The target is an mRNA interferase from Bacillota.

Target sequence: MMIKRGDVYYADLAGVKGSEQGGIRPVVVVQNDKGNRYSKTIIVAPISKKMSKPPIPTHVIFSNSALSYVSMILCEQLRTIDKSRLGQWICTLDKKTMEKIDHAIMVSLSL

Starting minibinder: MSKEYRKAYEEVKRNMEKSKETPEFEQYVKTFEQQVKNLEEDENENSKDFREFLKKLKELLKELKEALKAKKAAQ

Predicted complex (target, then binder):
Amino acid sequence: MMIKRGDVYYADLAGVKGSEQGGIRPVVVVQNDKGNRYSKTIIVAPISKKMSKPPIPTHVIFSNSALSYVSMILCEQLRTIDKSRLGQWICTLDKKTMEKIDHAIMVSLSL
Amino acid sequence: MSKEYRKAYEEVKRNMEKSKETPEFEQYVKTFEQQVKNLEEDENENSKDFREFLKKLKELLKELKEALKAKKAAQ
């Protein structure tokens, strides 16, 4: 399986607590492609279709018809998961959206 | 505007109206403004329905900025 940064998959995020995003849901791969090629794990950000969350700078809103049209990437909830948790590929996000995700990750990590 | 965009708009509007009662309101308005700007720059979608959705968000942002200005003037 060729996993690339910017790919969106369904992933099984079971084993979460509290406000963590869990269950089977879309995630975007944010790990670099060397890691995607050589590691058994990947770093992902969960995607939510709910627009009810307060607007904070670690959330990236985008529109894509392959998802629920309007979706939110939760860059404060980065997860490292085993590649085996990835299910069906959904789409690949464009460069502009990935640049906004880059910024949101930097905010989340104080970089 | 499609059902999906209308639902998303109504959720955003409800959330932002609720935020007026919080001490974080100004921060939320600033972040919402950046989110609207990012959507405006987004080239993934340029349908009529998306443009209508974006227009509604801009109208909401304008109303929220006026509410913030009024709140500050009353302090």

All structures and binding changes here are computed predictions, unconfirmed by measurement.

Would phenylalanine in place of the binder's Gln35, with valine in place of Asp42, change how it binds?

Result: Yes, it is predicted to bind far more weakly. Gln35, in helix 2, rests on target Ile61, while Asp42, in the following loop, lies near the like-charged target Asp94. Removing that repulsion might be expected to help, but the mutant cannot be placed reliably, so the cause is unclear. The start remains the working design.

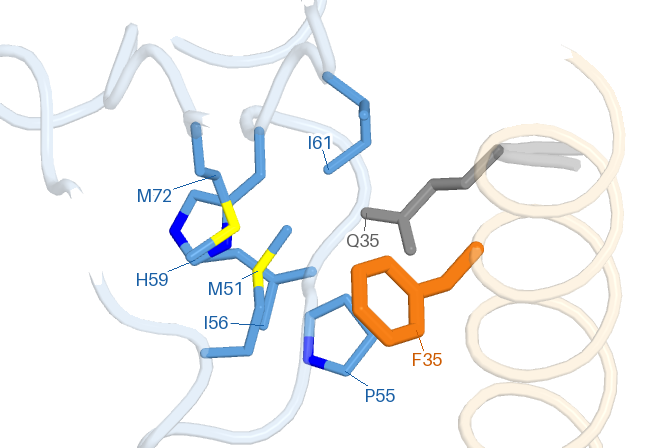
Phenylalanine (orange) in place of Gln35 (gray), with target residues in blue, including Pro55, His59 and Ile61. Throughout, dashed lines are the polar contacts of just the one model drawn; the text follows the consensus of the predictions, so the two can differ.

Does isoleucine in place of Thr31, with lysine in place of Asn44, compromise recognition?

Result: No, predicted recognition is essentially unaffected, and neither mutation is kept. Ile31, in helix 2, still meets target Pro55 and Ile56 but loses Pro57. Lys44 gives up the binder loop's hydrogen bond to target Asp94, which suggests that bond is dispensable.

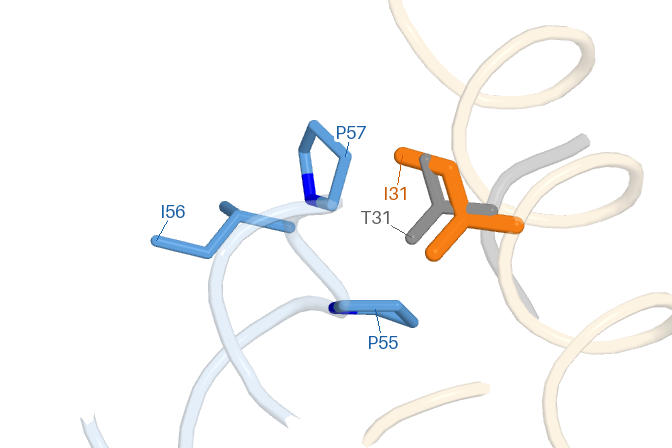
Isoleucine in place of Thr31, beside target Pro55, Ile56 and Pro57.

Is binding lower or higher with lysine in place of Asn15 and methionine in place of Gln35?

Result: Lower, by prediction, so the working design stands. Asn15, in helix 1, lies against target Ser52 and hydrogen-bonds to the backbone of Lys53. A lysine there might be repelled by this lysine-rich target loop, but without a dependable model neither mutation can be singled out.

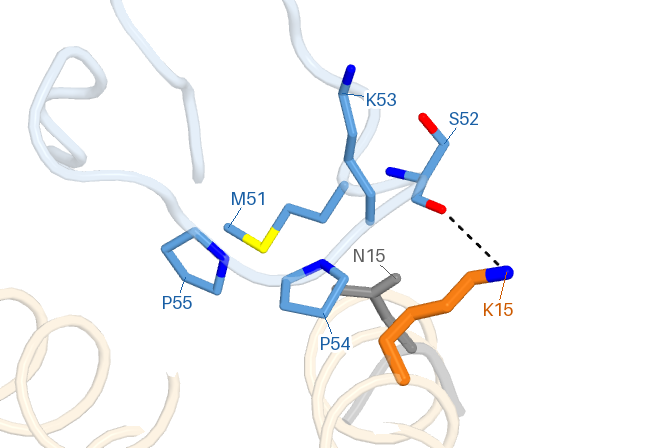
Lysine in place of Asn15, beside target Met51 through Pro55.

True or false: alanine in place of Asn15, with asparagine in place of Glu45, would outperform the working design.

Result: True, predicted binding is far stronger, and this becomes the working design. Ala15 gives up the backbone hydrogen bond and nestles against target Lys53 and Pro54, while binder Met16 and Ser19 also reach Pro54. In the binder's loop, Asn45 hydrogen-bonds to target Ser63, which glutamate only touched. A snugger helix and the new bond may outweigh some packing lost elsewhere, though their shares cannot be separated.

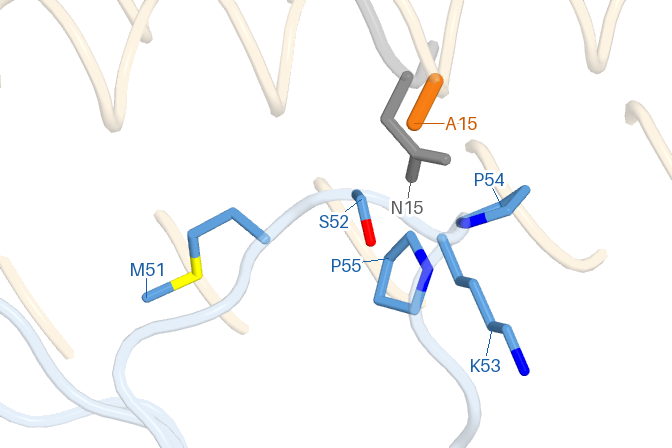
Alanine in place of Asn15, beside target Met51 through Pro55.

With glutamine in place of Glu11 and isoleucine in place of Thr31, does the binder hold on as well as before?

Result: Yes, about as well in the prediction, and neither is kept. Gln11 preserves helix 1's hydrogen bond to the backbone of target Met51, so the charge seems unnecessary. Ile31 covers target Pro55 and Ile56 as threonine does.

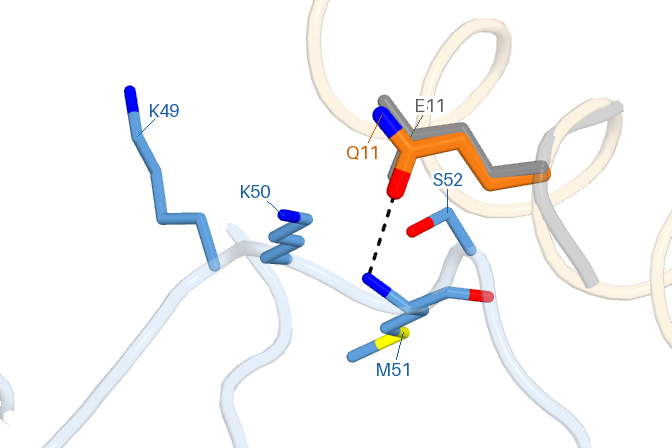
Glutamine in place of Glu11, beside target Lys49 through Ser52.

Suppose we skip phenylalanine in place of Tyr5 with proline in place of Gln35. Would we miss a better binder?

Result: No, predicted binding falls steeply, and no trustworthy pose emerges. Tyr5 lies on target Tyr69 and Val70, and Gln35 on target Pro55, Ile61 and Met72. Phenylalanine retains the ring, so the likelier culprit is proline disrupting helix 2.

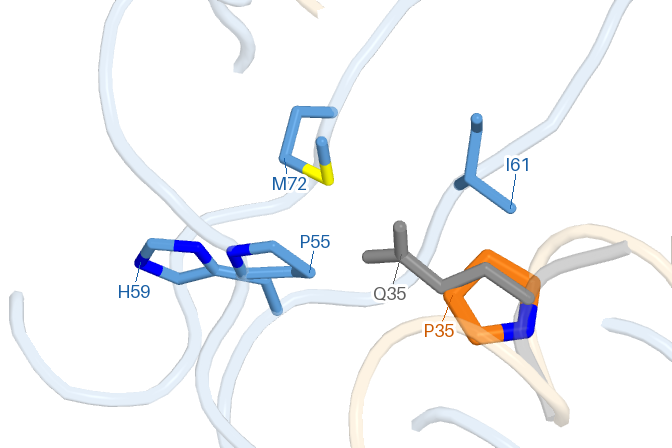
Proline in place of Gln35, laid onto the earlier design's pose, with target Pro55, His59, Ile61 and Met72.

Would tryptophan in place of Tyr28, with threonine in place of Asp42, make any difference?

Result: Yes, modelled binding is far weaker. Trp28 extends its helix 2 contact from target Pro54 to Pro55 and Ile56. However, Thr42 loses aspartate's hydrogen bond to the backbone of target Ser63, and binder Asn44 loses its bond to target Asp94. A loosened binder loop or an awkwardly large ring could be responsible.

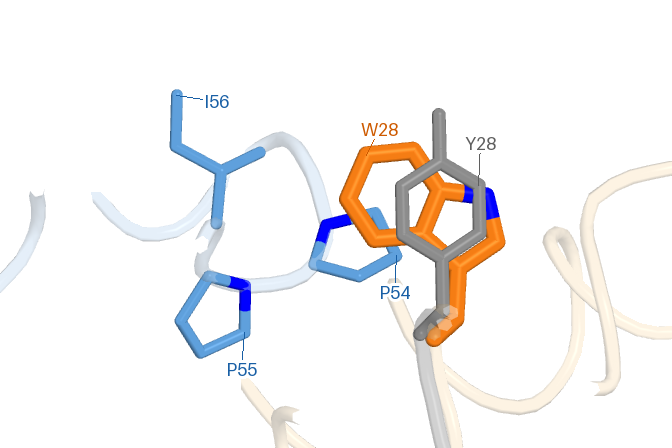
Tryptophan in place of Tyr28, beside target Pro54, Pro55 and Ile56.

Does lysine in place of Asn44, with glutamine in place of Phe50, compromise recognition?

Result: Yes, severely, according to the prediction. Lys44 lets go of target Asp94, and Gln50, in helix 3, trades aromatic packing against target Ser63 for a hydrogen bond. Since Lys44 was tolerated earlier, suspicion falls on losing the ring, which may also support the binder's fold.

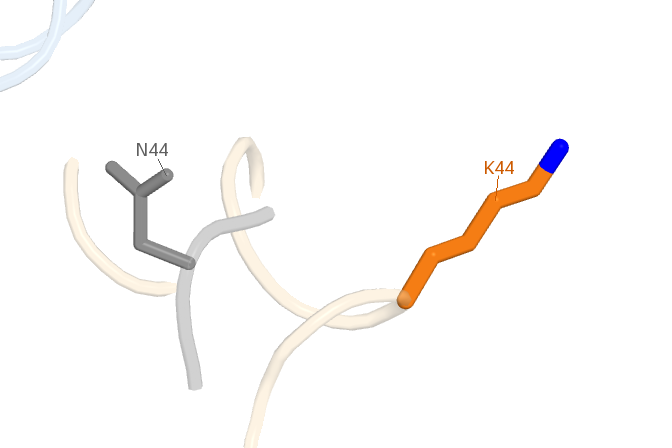
Lysine in place of Asn44, with the old binder laid onto the new pose and no target residue near enough to draw.

Is binding lower or higher with tryptophan in place of Ala8 and leucine in place of Asp42?

Result: Much lower, as computed, with no reliable pose. Ala8, in helix 1, just grazes target Met51 and Val70, and tryptophan may overfill that space. Leucine also cannot reproduce Asp42's side-chain hydrogen bonding, so either could be at fault.

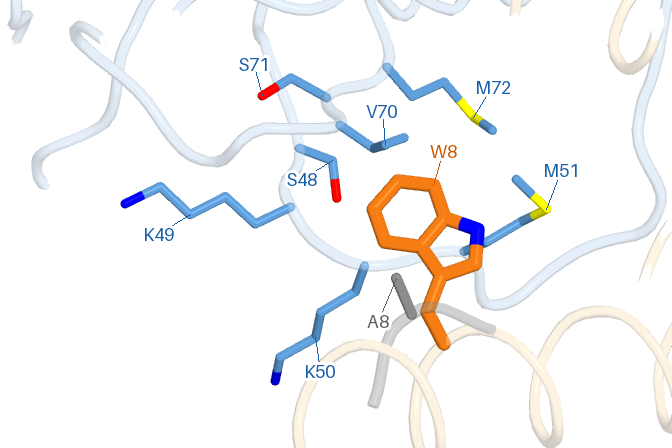
Tryptophan in place of Ala8, among target residues including Met51, Val70 and Met72.

True or false: leucine in place of both Ala8 and Glu43 would outperform the working design.

Result: False, the two are predicted to tie, and the working design stays. Leu8 makes fuller contact with target Met51 and Val70, so a medium side chain seems to fit, without evident benefit. Loop position 43 has no lasting target contact either way.

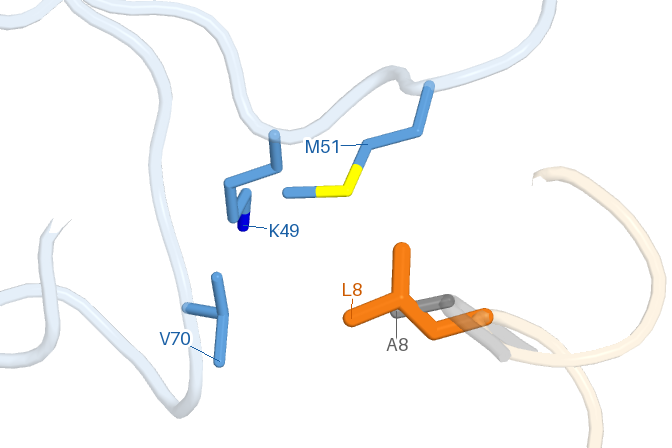
Leucine in place of Ala8, beside target Lys49, Met51 and Val70.

With arginine in place of both Phe32 and Glu41, does the binder still hold on as well?

Result: No, its predicted hold is far weaker and its placement uncertain. Glu41, in helix 2, forms a salt bridge with target Lys100, which arginine would probably repel. Phe32 only brushes target Pro55, but it may help hold the binder's helices together.

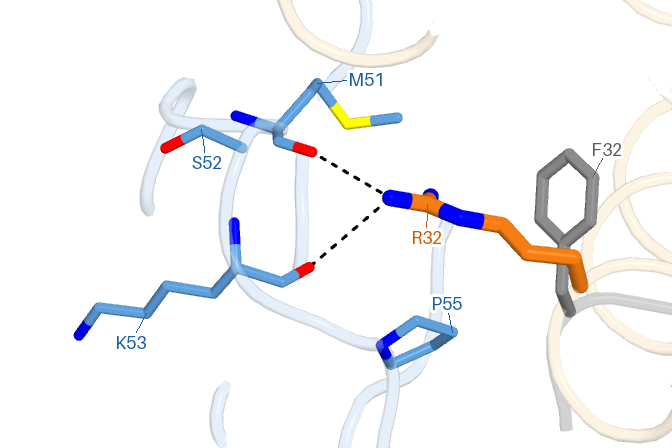
Arginine in place of Phe32, with target Met51, Ser52, Lys53 and Pro55.

Suppose we skip leucine in place of Val12 with tyrosine in place of Thr31. Would we miss a better binder?

Result: Yes, predicted binding improves, and this becomes the working design. Leu12, in helix 1, keeps valine's contact with target Met51 and also reaches Pro55 and Ile61. Tyr31 lies on target Ile56 and Pro57, leaving Pro55. Binder Gln35 gains hydrogen bonds to the backbone of target His59 and Ile61, although Asp42 loses its bond to target Ser63. Those Gln35 bonds also appear in poorer mutants, so fuller hydrophobic packing by the pair is the more plausible explanation.

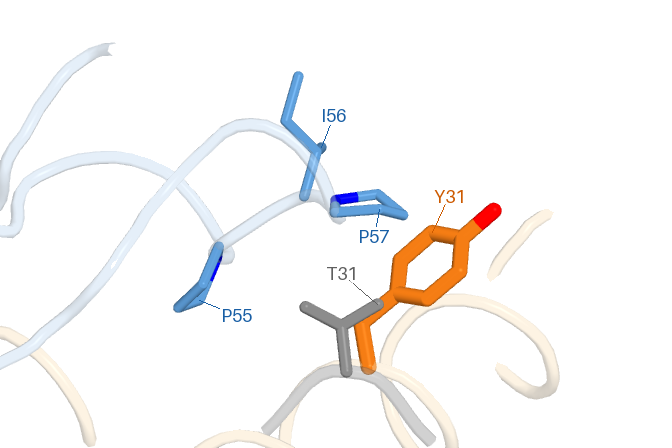
Tyrosine in place of Thr31, beside target Pro55, Ile56 and Pro57.

Would arginine in place of Gln35, with glutamate in place of Asn44, alter binding?

Result: Yes, it is predicted to be far weaker. Arg35 still touches target Pro55 and Ile61 but forfeits glutamine's backbone hydrogen bonds, and binder Leu12 loses contact with Ile61. Glu44 brings a negative charge near target Asp94, which may add to the cost.

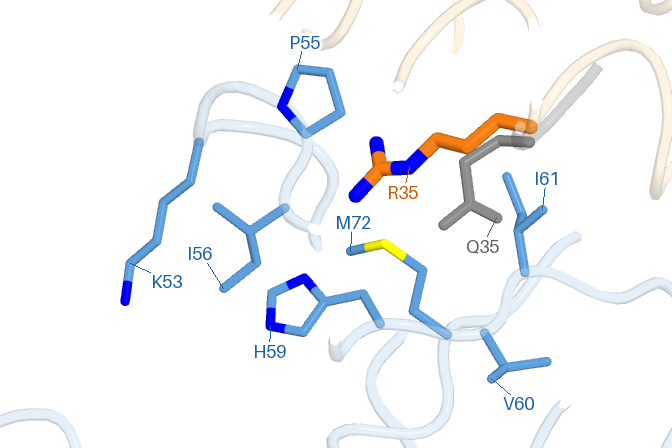
Arginine in place of Gln35, among target residues including Pro55, His59 and Ile61.

Does tyrosine in place of Leu39, with glutamate in place of Asn45, compromise recognition?

Result: Yes, predicted recognition suffers greatly, and no convincing complex is found. Leu39, in helix 2, sits on the target strand at Ile61 and Phe62, where tyrosine may be too bulky. Glutamate restores the starting residue, which lacked Asn45's hydrogen bond to target Ser63.

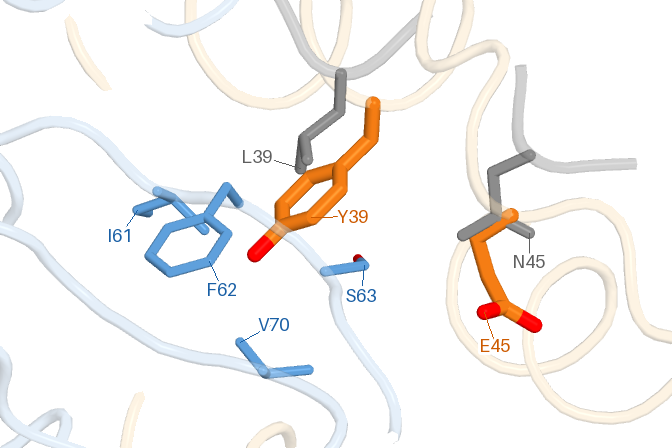
Tyrosine in place of Leu39 and glutamate in place of Asn45, with target Ile61, Phe62, Ser63 and Val70.

Is binding lower or higher with serine in place of Tyr5 and asparagine in place of Tyr28?

Result: Far lower, in the prediction. Ser5 loses tyrosine's hydrogen bond to target Ser63 and hardly reaches Tyr69 and Val70. Asn28 still meets target Pro54, so the contacts point toward position 5, although both rings are removed together.

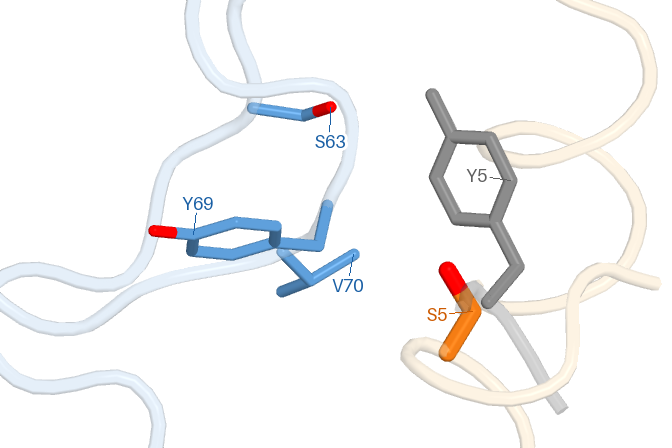
Serine in place of Tyr5, with target Ser63, Tyr69 and Val70.

True or false: glycine in place of Asn38, with serine in place of Leu39, would outperform the working design.

Result: False, it is predicted to underperform. Gly38 exchanges packing against target Lys100 for a backbone hydrogen bond, while Ser39 surrenders most of leucine's contact with target Ile61 and Phe62. Lost hydrophobic cover and a more flexible helix 2 probably outweigh new salt bridges elsewhere.

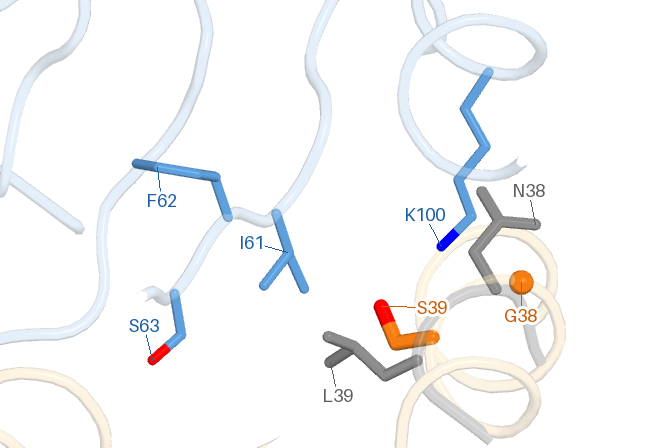
Serine in place of Leu39 and glycine in place of Asn38, with target Ile61, Phe62, Ser63 and Lys100.

The best design overall carries Leu12, Ala15, Tyr31 and Asn45, and is predicted to bind far better than the start.

Its sequence: MSKEYRKAYEELKRAMEKSKETPEFEQYVKYFEQQVKNLEEDENNNSKDFREFLKKLKELLKELKEALKAKKAAQ

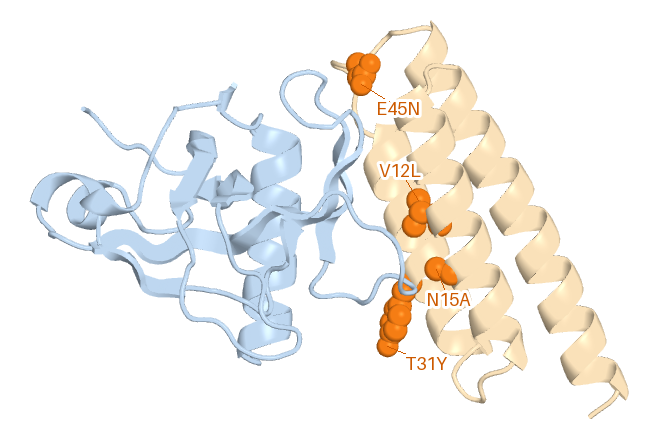
The final complex, with the target pale blue, the binder pale orange and side chains that differ from the start as orange spheres.

So what does this target want? Along its loop from Met51 to Pro57, the predictions favor close hydrophobic packing, with leucine at binder position 12, a small residue at 15 and tyrosines at 28 and 31. Along its strand from His59 to Ser63, they favor glutamine at binder position 35 to bond with the backbone, leucine at 39 for hydrophobic cover and asparagine at 45 for a hydrogen bond. They also favor keeping the binder's aromatic Tyr5 and Phe50 near target Ser63, its Glu41 opposite target Lys100, and its Asp42.

The predictions disfavor very bulky residues at binder positions 8 and 39, a small polar one at 39, any tested replacement of Gln35, proline or glycine in helix 2, and new like charges facing target Asp94 or Lys100. Because the mutations come in pairs, each single-position preference remains an inference.